# Reading a minibinder interface on a bacterial nuclease

A phenylalanine on a strand, next to a loop rich in hydrophobic side chains, is the landmark of our site. It belongs to the target, a putative pre-16S rRNA nuclease from Bacteroidota.

Here is the target: MSRILAIDYGKKRTGLAVTDPFGMIAFGLKTVKTSELMIFLNSYLYKERVKTLIVGDPKKWKNQYFDLEKDIQTFIKNFRSIFEKIPVVRVDERFTSKIAKDSITYIKLKKKYRKNKALIDEISAVLILQDYLG

And here is the starting minibinder, 71 residues long: DRIEEAYARLEERLSEMPVEDAAAHLAVQIDTFKRKGSSPEVKRSLRRILRALEARGLDDSVVRFLERRLR

The structures are computed, so every effect on binding is a prediction rather than a measurement.

Binder helix 1 lies along target residues Pro21 to Phe27. Helix 2 follows the target helix bearing Ile123 and Gln130, and helix 4 meets target Tyr106. Each design is made from, and compared with, the best so far, which we call the reference.

## The three contact helices

We begin in helix 2 with H25M, where the histidine rests against target Ile123. Predicted affinity is higher, and this becomes the reference. Methionine keeps Ile123 and reaches target Glu122, although binder Val62 loses target Ile107. A flexible, nonpolar chain probably fits this surface better.

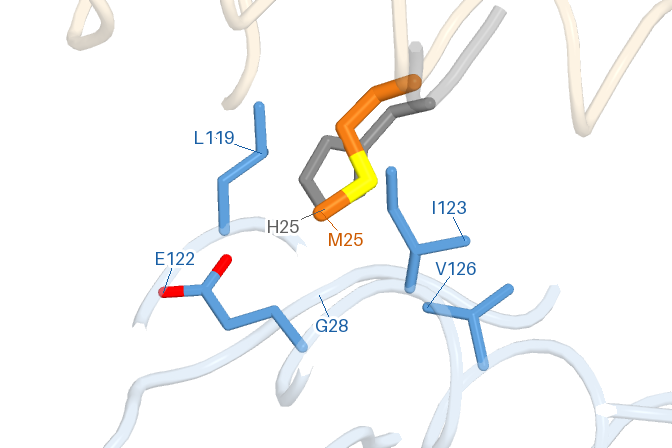
H25M, with the old side chain gray, the new one orange, and target residues including Glu122 and Ile123 blue. Dashes in these pictures mark polar contacts in a single prediction; a bond that most other predictions lack is treated as absent in the text.

In helix 1, L10F replaces a leucine touching target Phe27. Predicted binding is essentially unchanged, so leucine stays. The ring meets the same partner, and its extra bulk apparently adds little.

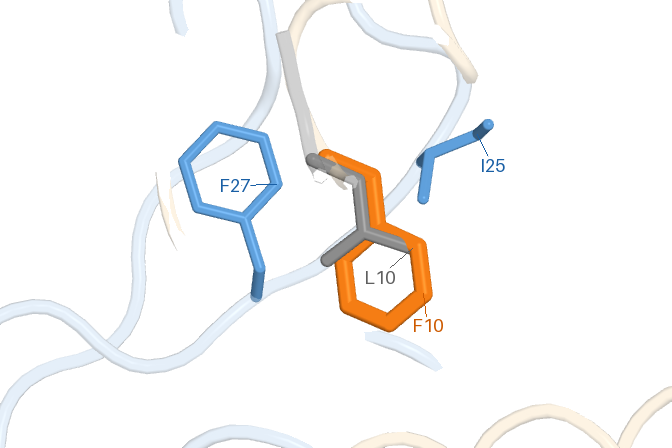
L10F beside target Ile25 and Phe27.

Over in helix 4, F65Y adds a hydroxyl to a ring lying against target Tyr106 and Ile107. The replacement is predicted to be tolerated, but is not kept. Tyrosine retains only Tyr106, which may be enough here.

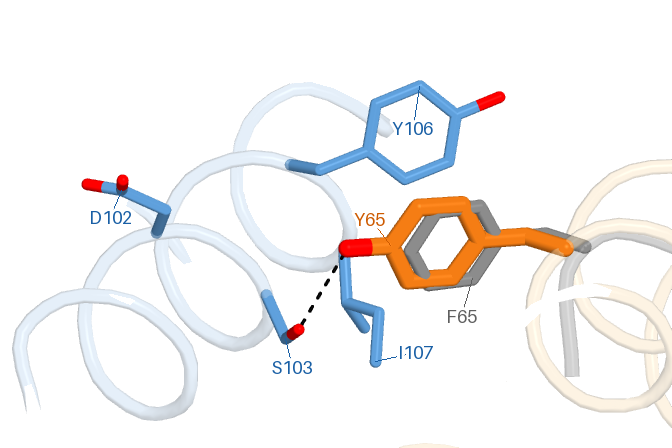
F65Y with target Ser103, Tyr106 and Ile107.

Now take R9K/K36M. Arg9 in helix 1 sits near the like charge of target Arg3, while Lys36 in helix 2 hydrogen-bonds to the backbone of target Gly134. The result is a large predicted loss. Neither new residue holds a steady contact, and binder Glu5 loses target Phe22. The missing hydrogen bond may matter, but we cannot separate the replacements.

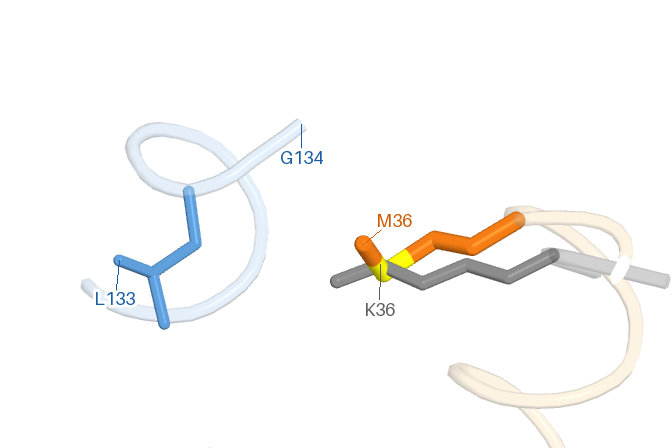
K36M near target Leu133 and Gly134.

## Along helix 2

A23V/V28I enlarges two side chains: Ala23, which grazes target Ile107, and Val28, which leans on target Ile123. The pair is expected to hurt. Val23 only brushes target Leu109 and Ile28 still meets Ile123, so the contacts offer no clear explanation.

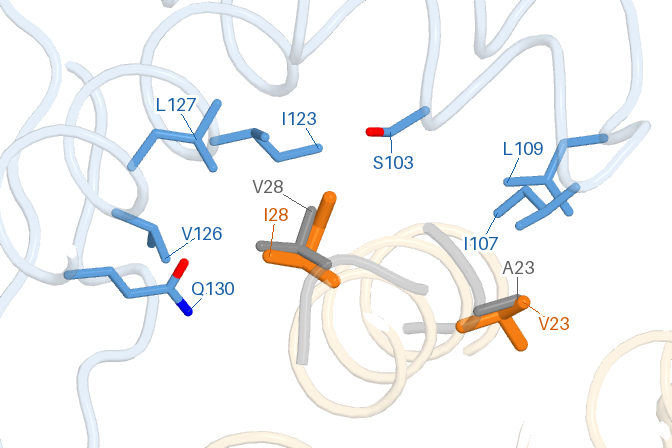
A23V/V28I among target Ile107, Leu109, Ile123 and Leu127.

D21Y replaces an aspartate that hydrogen-bonds to target Asn116 and touches Leu119. Predicted affinity holds level, and the reference stands. Tyrosine keeps Leu119 and bonds to target Glu122 instead, plausibly an even trade.

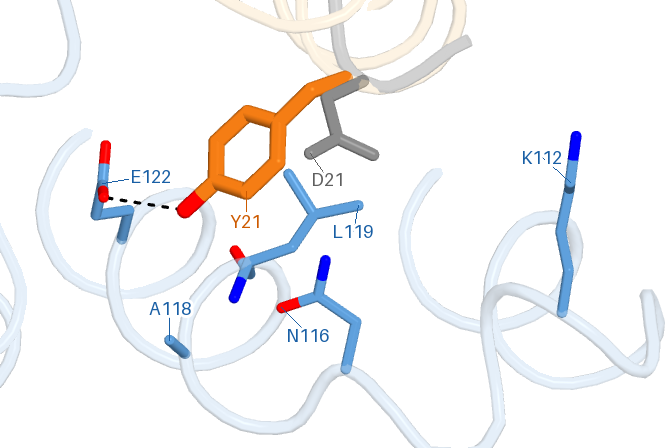
D21Y with target Asn116, Leu119 and Glu122.

In I3V/E20Y, the helix 1 isoleucine touches target Met24, while the helix 2 glutamate contacts target Leu109 and forms a salt bridge with Lys112. The design is predicted to be neutral and is set aside. Valine keeps Met24, and tyrosine shifts to target Ile107 and Lys111. Added packing elsewhere, on target Ile107 and Val126, may offset the lost bridge.

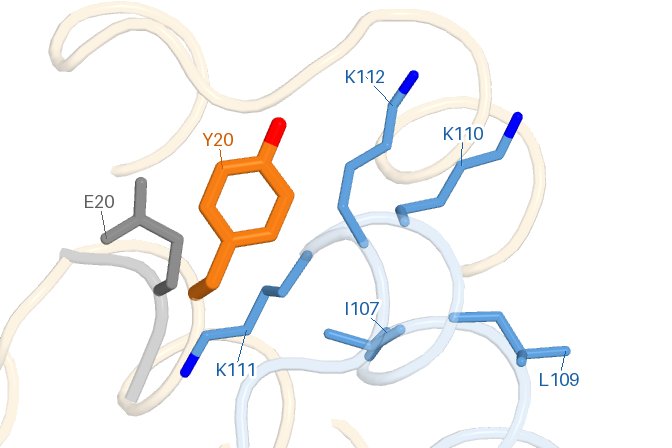
E20Y near target Ile107, Leu109, Lys111 and Lys112.

## Helix 1 against the loop and strand

Consider A6F/R9I, where Ala6 sits against target Ile25 and Arg9 lies near target Arg3. This is predicted to impair binding severely. No reliable bound arrangement emerges, so we have no new contacts to read. Perhaps a ring cannot fit the alanine's space, though Ile9 could also contribute.

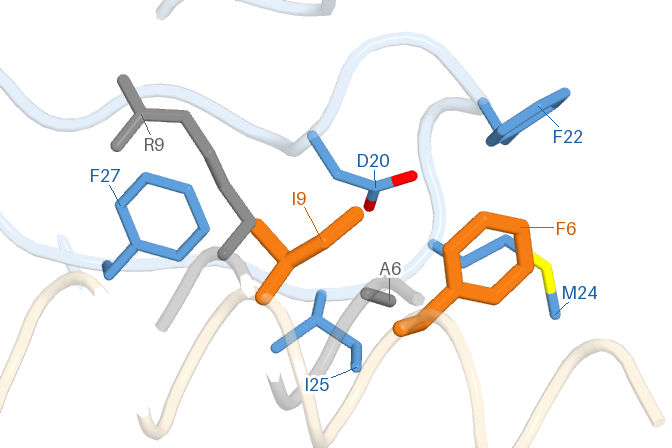
A6F/R9I with target Asp20, Met24, Ile25 and Phe27.

R13W/V28I changes an arginine bonded to the backbone of target Gly28, along with the valine on target Ile123. Predicted affinity is lower. Tryptophan covers target Phe27 and Gly28 and hydrogen-bonds to Glu122, while Ile28 moves to target Leu127. Binder Glu5 and Met25 both lose packing. Both designs containing V28I fare worse, which casts suspicion on it without isolating it.

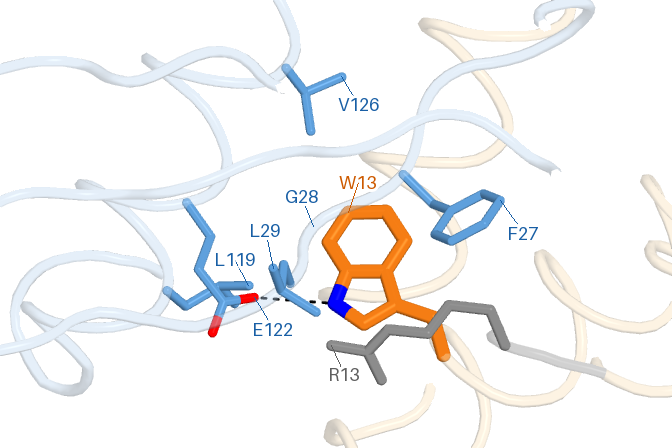
R13W beside target Phe27, Gly28 and Glu122.

R9Y/V42N replaces the arginine near target Arg3 and a helix 3 valine with no stable target contact. We get a large predicted gain, and both replacements enter the reference. Tyr9 lies against target Asp20, Pro21 and Phe27, whereas Asn42 finds no lasting partner. Binder Met25 also shifts from target Glu122 to Val126. Exchanging charge repulsion for aromatic packing is the likely reason, although Asn42 might act through the binder's fold.

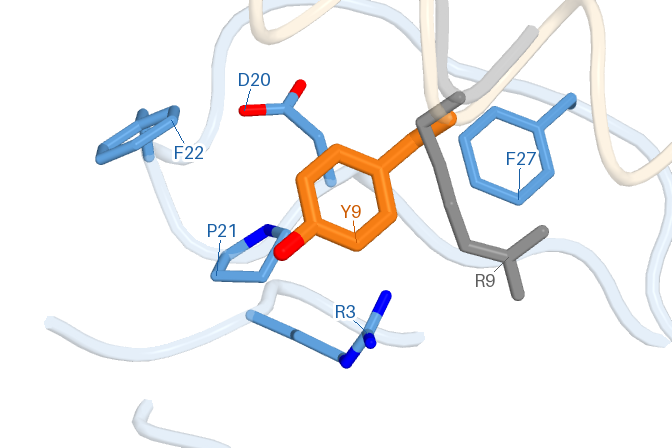
R9Y among target Arg3, Asp20, Pro21 and Phe27.

Next is R2W/T32V. Arg2 touches target Phe22, and Thr32 in helix 2 both contacts and hydrogen-bonds to target Gln130. The pair is predicted to be very damaging. Both residues keep their partners, but valine cannot form the hydrogen bond, and new contacts from binder Arg69 to target Tyr106 do not compensate. Either lost polarity or the bulky tryptophan could be responsible.

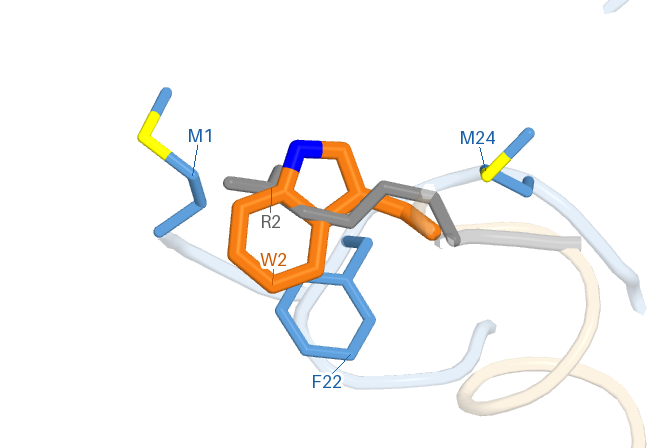
R2W near target Met1, Phe22 and Met24.

## The flanks and the target's C terminus

In helix 4, V62P replaces a valine that only skims target Tyr106 and Ile107. Predicted binding hardly moves, and the reference stays. Proline has no persistent contact, suggesting that valine contributes little.

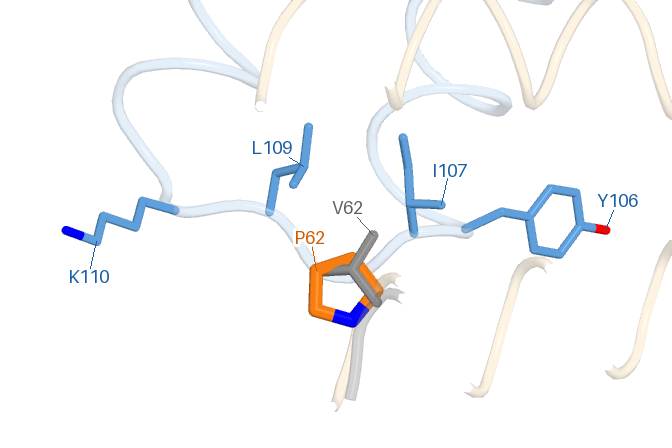
V62P with target Tyr106, Ile107 and Lys110.

E5D shortens a helix 1 glutamate resting on target Phe22. It is expected neither to help nor to hurt, so we retain glutamate. Aspartate preserves both charge and contact, which probably explains the tie.

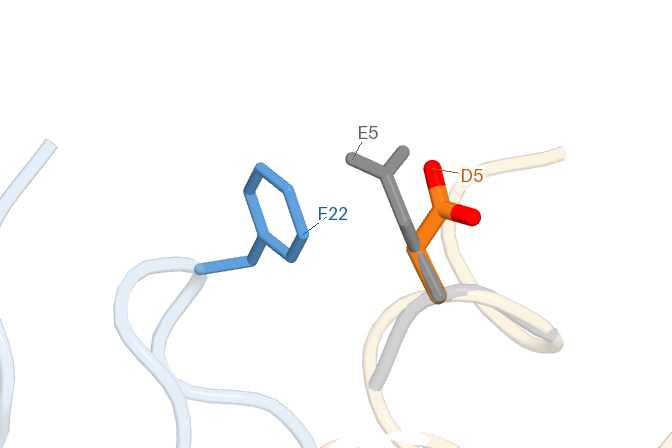
E5D beside target Phe22.

With Y7I/K36N, we change a helix 1 tyrosine on target Ile25 and the lysine that touches and bonds to target Gly134. Predicted affinity is far lower. Ile7 loses steady contact, and Asn36 scarcely reaches target Gln130 and Gly134. Despite some new packing elsewhere, binder Ala6 loses target Met24, and Tyr9 loses target Asp20 and Pro21. Helix 1 may be shifting, through either replacement or both.

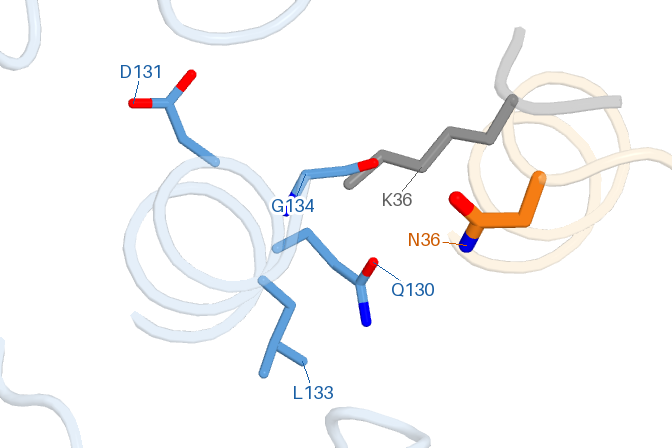
K36N near target Gln130 and Gly134.

T32Y/V62D revisits the threonine bonded to target Gln130 and the valine skimming target Tyr106 and Ile107. This design is predicted to improve binding and becomes the reference. Tyr32 lies on Gln130 and hydrogen-bonds to the backbone of target Gly134, a bond that binder Lys36 gives up. Asp62 forms a salt bridge with target Lys110, and binder Glu20 gains a backbone hydrogen bond to target Tyr113. Any of these polar contacts could contribute.

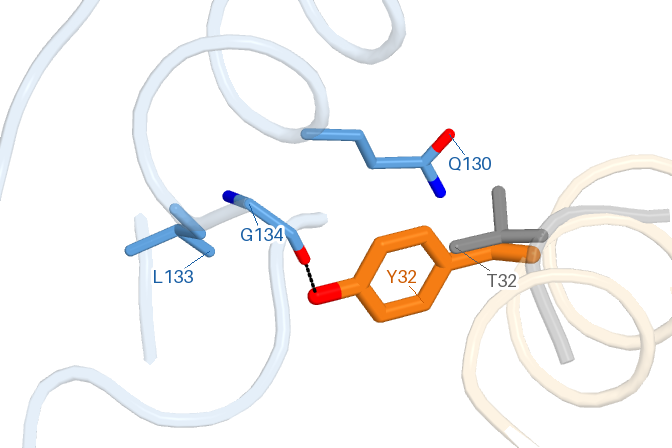
T32Y with target Gln130, Leu133 and Gly134.

## The starts of helices 1 and 2

E20L replaces that glutamate, which now lies against target Lys112 and Tyr113. Leucine is predicted to be tolerated, without displacing the reference. The packing and the hydrogen bond survive, so the charge seems dispensable.

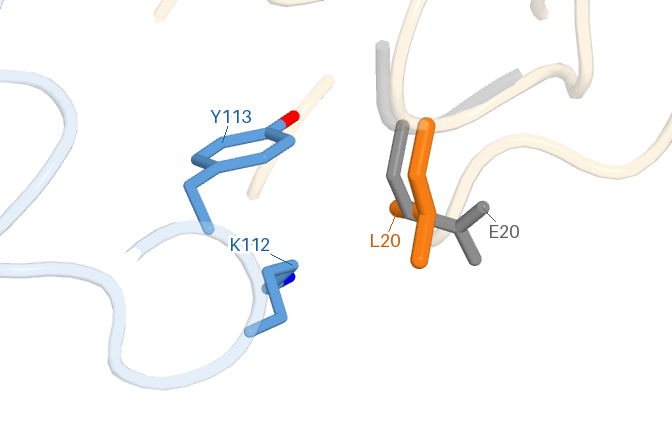
E20L beside target Lys112 and Tyr113.

E5L removes the charge from the glutamate on target Phe22. Predicted affinity is about the same, and glutamate stays. Leucine touches that ring just as both acids do, suggesting a permissive position.

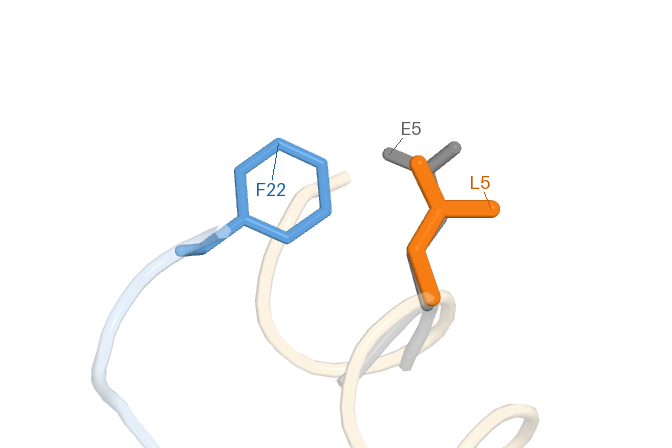
E5L next to target Phe22.

## The strand around target Phe27

R13S shortens an arginine that now touches target Phe27, bonds to the backbone of Gly28 and Leu29, and pairs with Glu122. There is no appreciable predicted change, and we keep arginine. Serine holds on to Phe27 and the Gly28 bond, so the other interactions may be worth little.

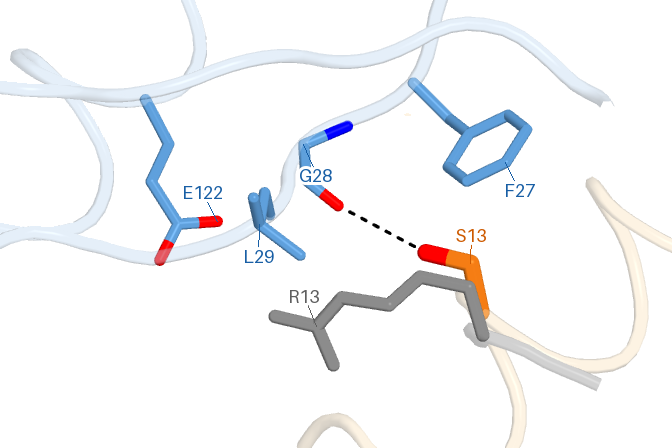
R13S with target Phe27, Gly28, Leu29 and Glu122.

L10F returns in the current reference, where leucine contacts target Ile25 and Phe27. The predicted effect is again neutral, and leucine remains. Phenylalanine meets the same partners, apparently to no advantage, while binder Met25 shifts and Gln29 loses its bond to target Ala26.

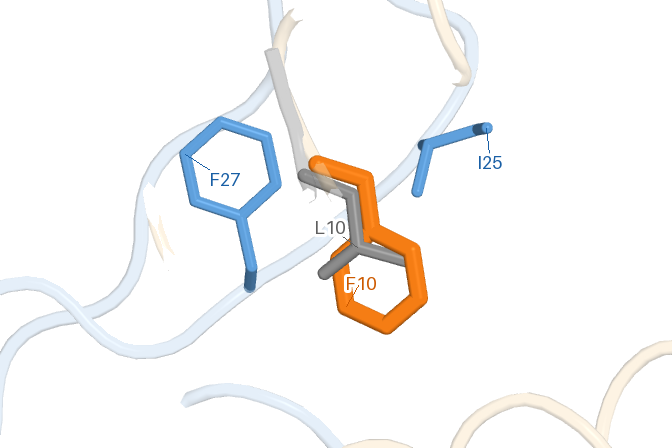
L10F against target Ile25 and Phe27.

## The whole interface

The best design carries R9Y/H25M/T32Y/V42N/V62D, and its predicted affinity is far higher than that of the start, with a confidently modelled interface.

Its sequence is: DRIEEAYAYLEERLSEMPVEDAAAMLAVQIDYFKRKGSSPENKRSLRRILRALEARGLDDSDVRFLERRLR

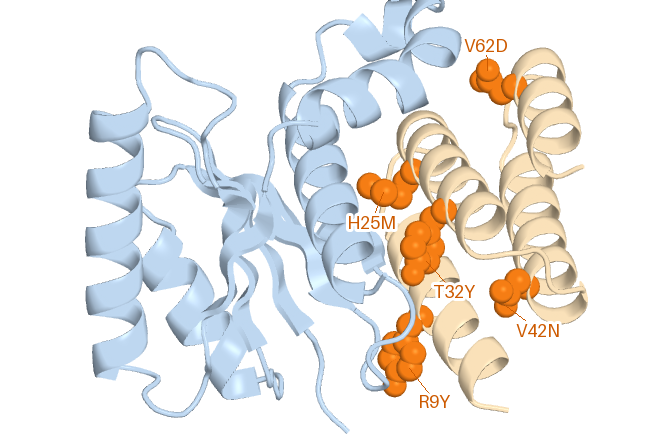
The final complex, with the target pale blue, the binder pale orange, and side chains that differ from the start as orange spheres.

So what does this target want? On binder helix 1, the predictions favor nonpolar packing across target Pro21, Met24, Ile25 and Phe27: tyrosine rather than a positive charge at position 9, leucine or phenylalanine at 10, and probably a small Ala6 and an aromatic Tyr7. Position 13 accepts arginine or serine, both bonding to the target's strand.

On helix 2, they favor methionine at 25 against target Ile123, the only gain traced to a single replacement. They also favor valine at 28 and a hydrogen-bond donor, from 32 or 36, for target Gly134. Helix 4 does well with an aromatic ring at 65 on target Tyr106 and an acid at 62 facing Lys110. Binder positions 5, 20 and 21 appear forgiving.

The predictions argue against large rings at binder positions 2 and 6, isoleucine at 7 or 28, valine at 32, and leaving target Gly134 without a hydrogen bond. Each of those cautions comes from paired replacements, so none is established on its own.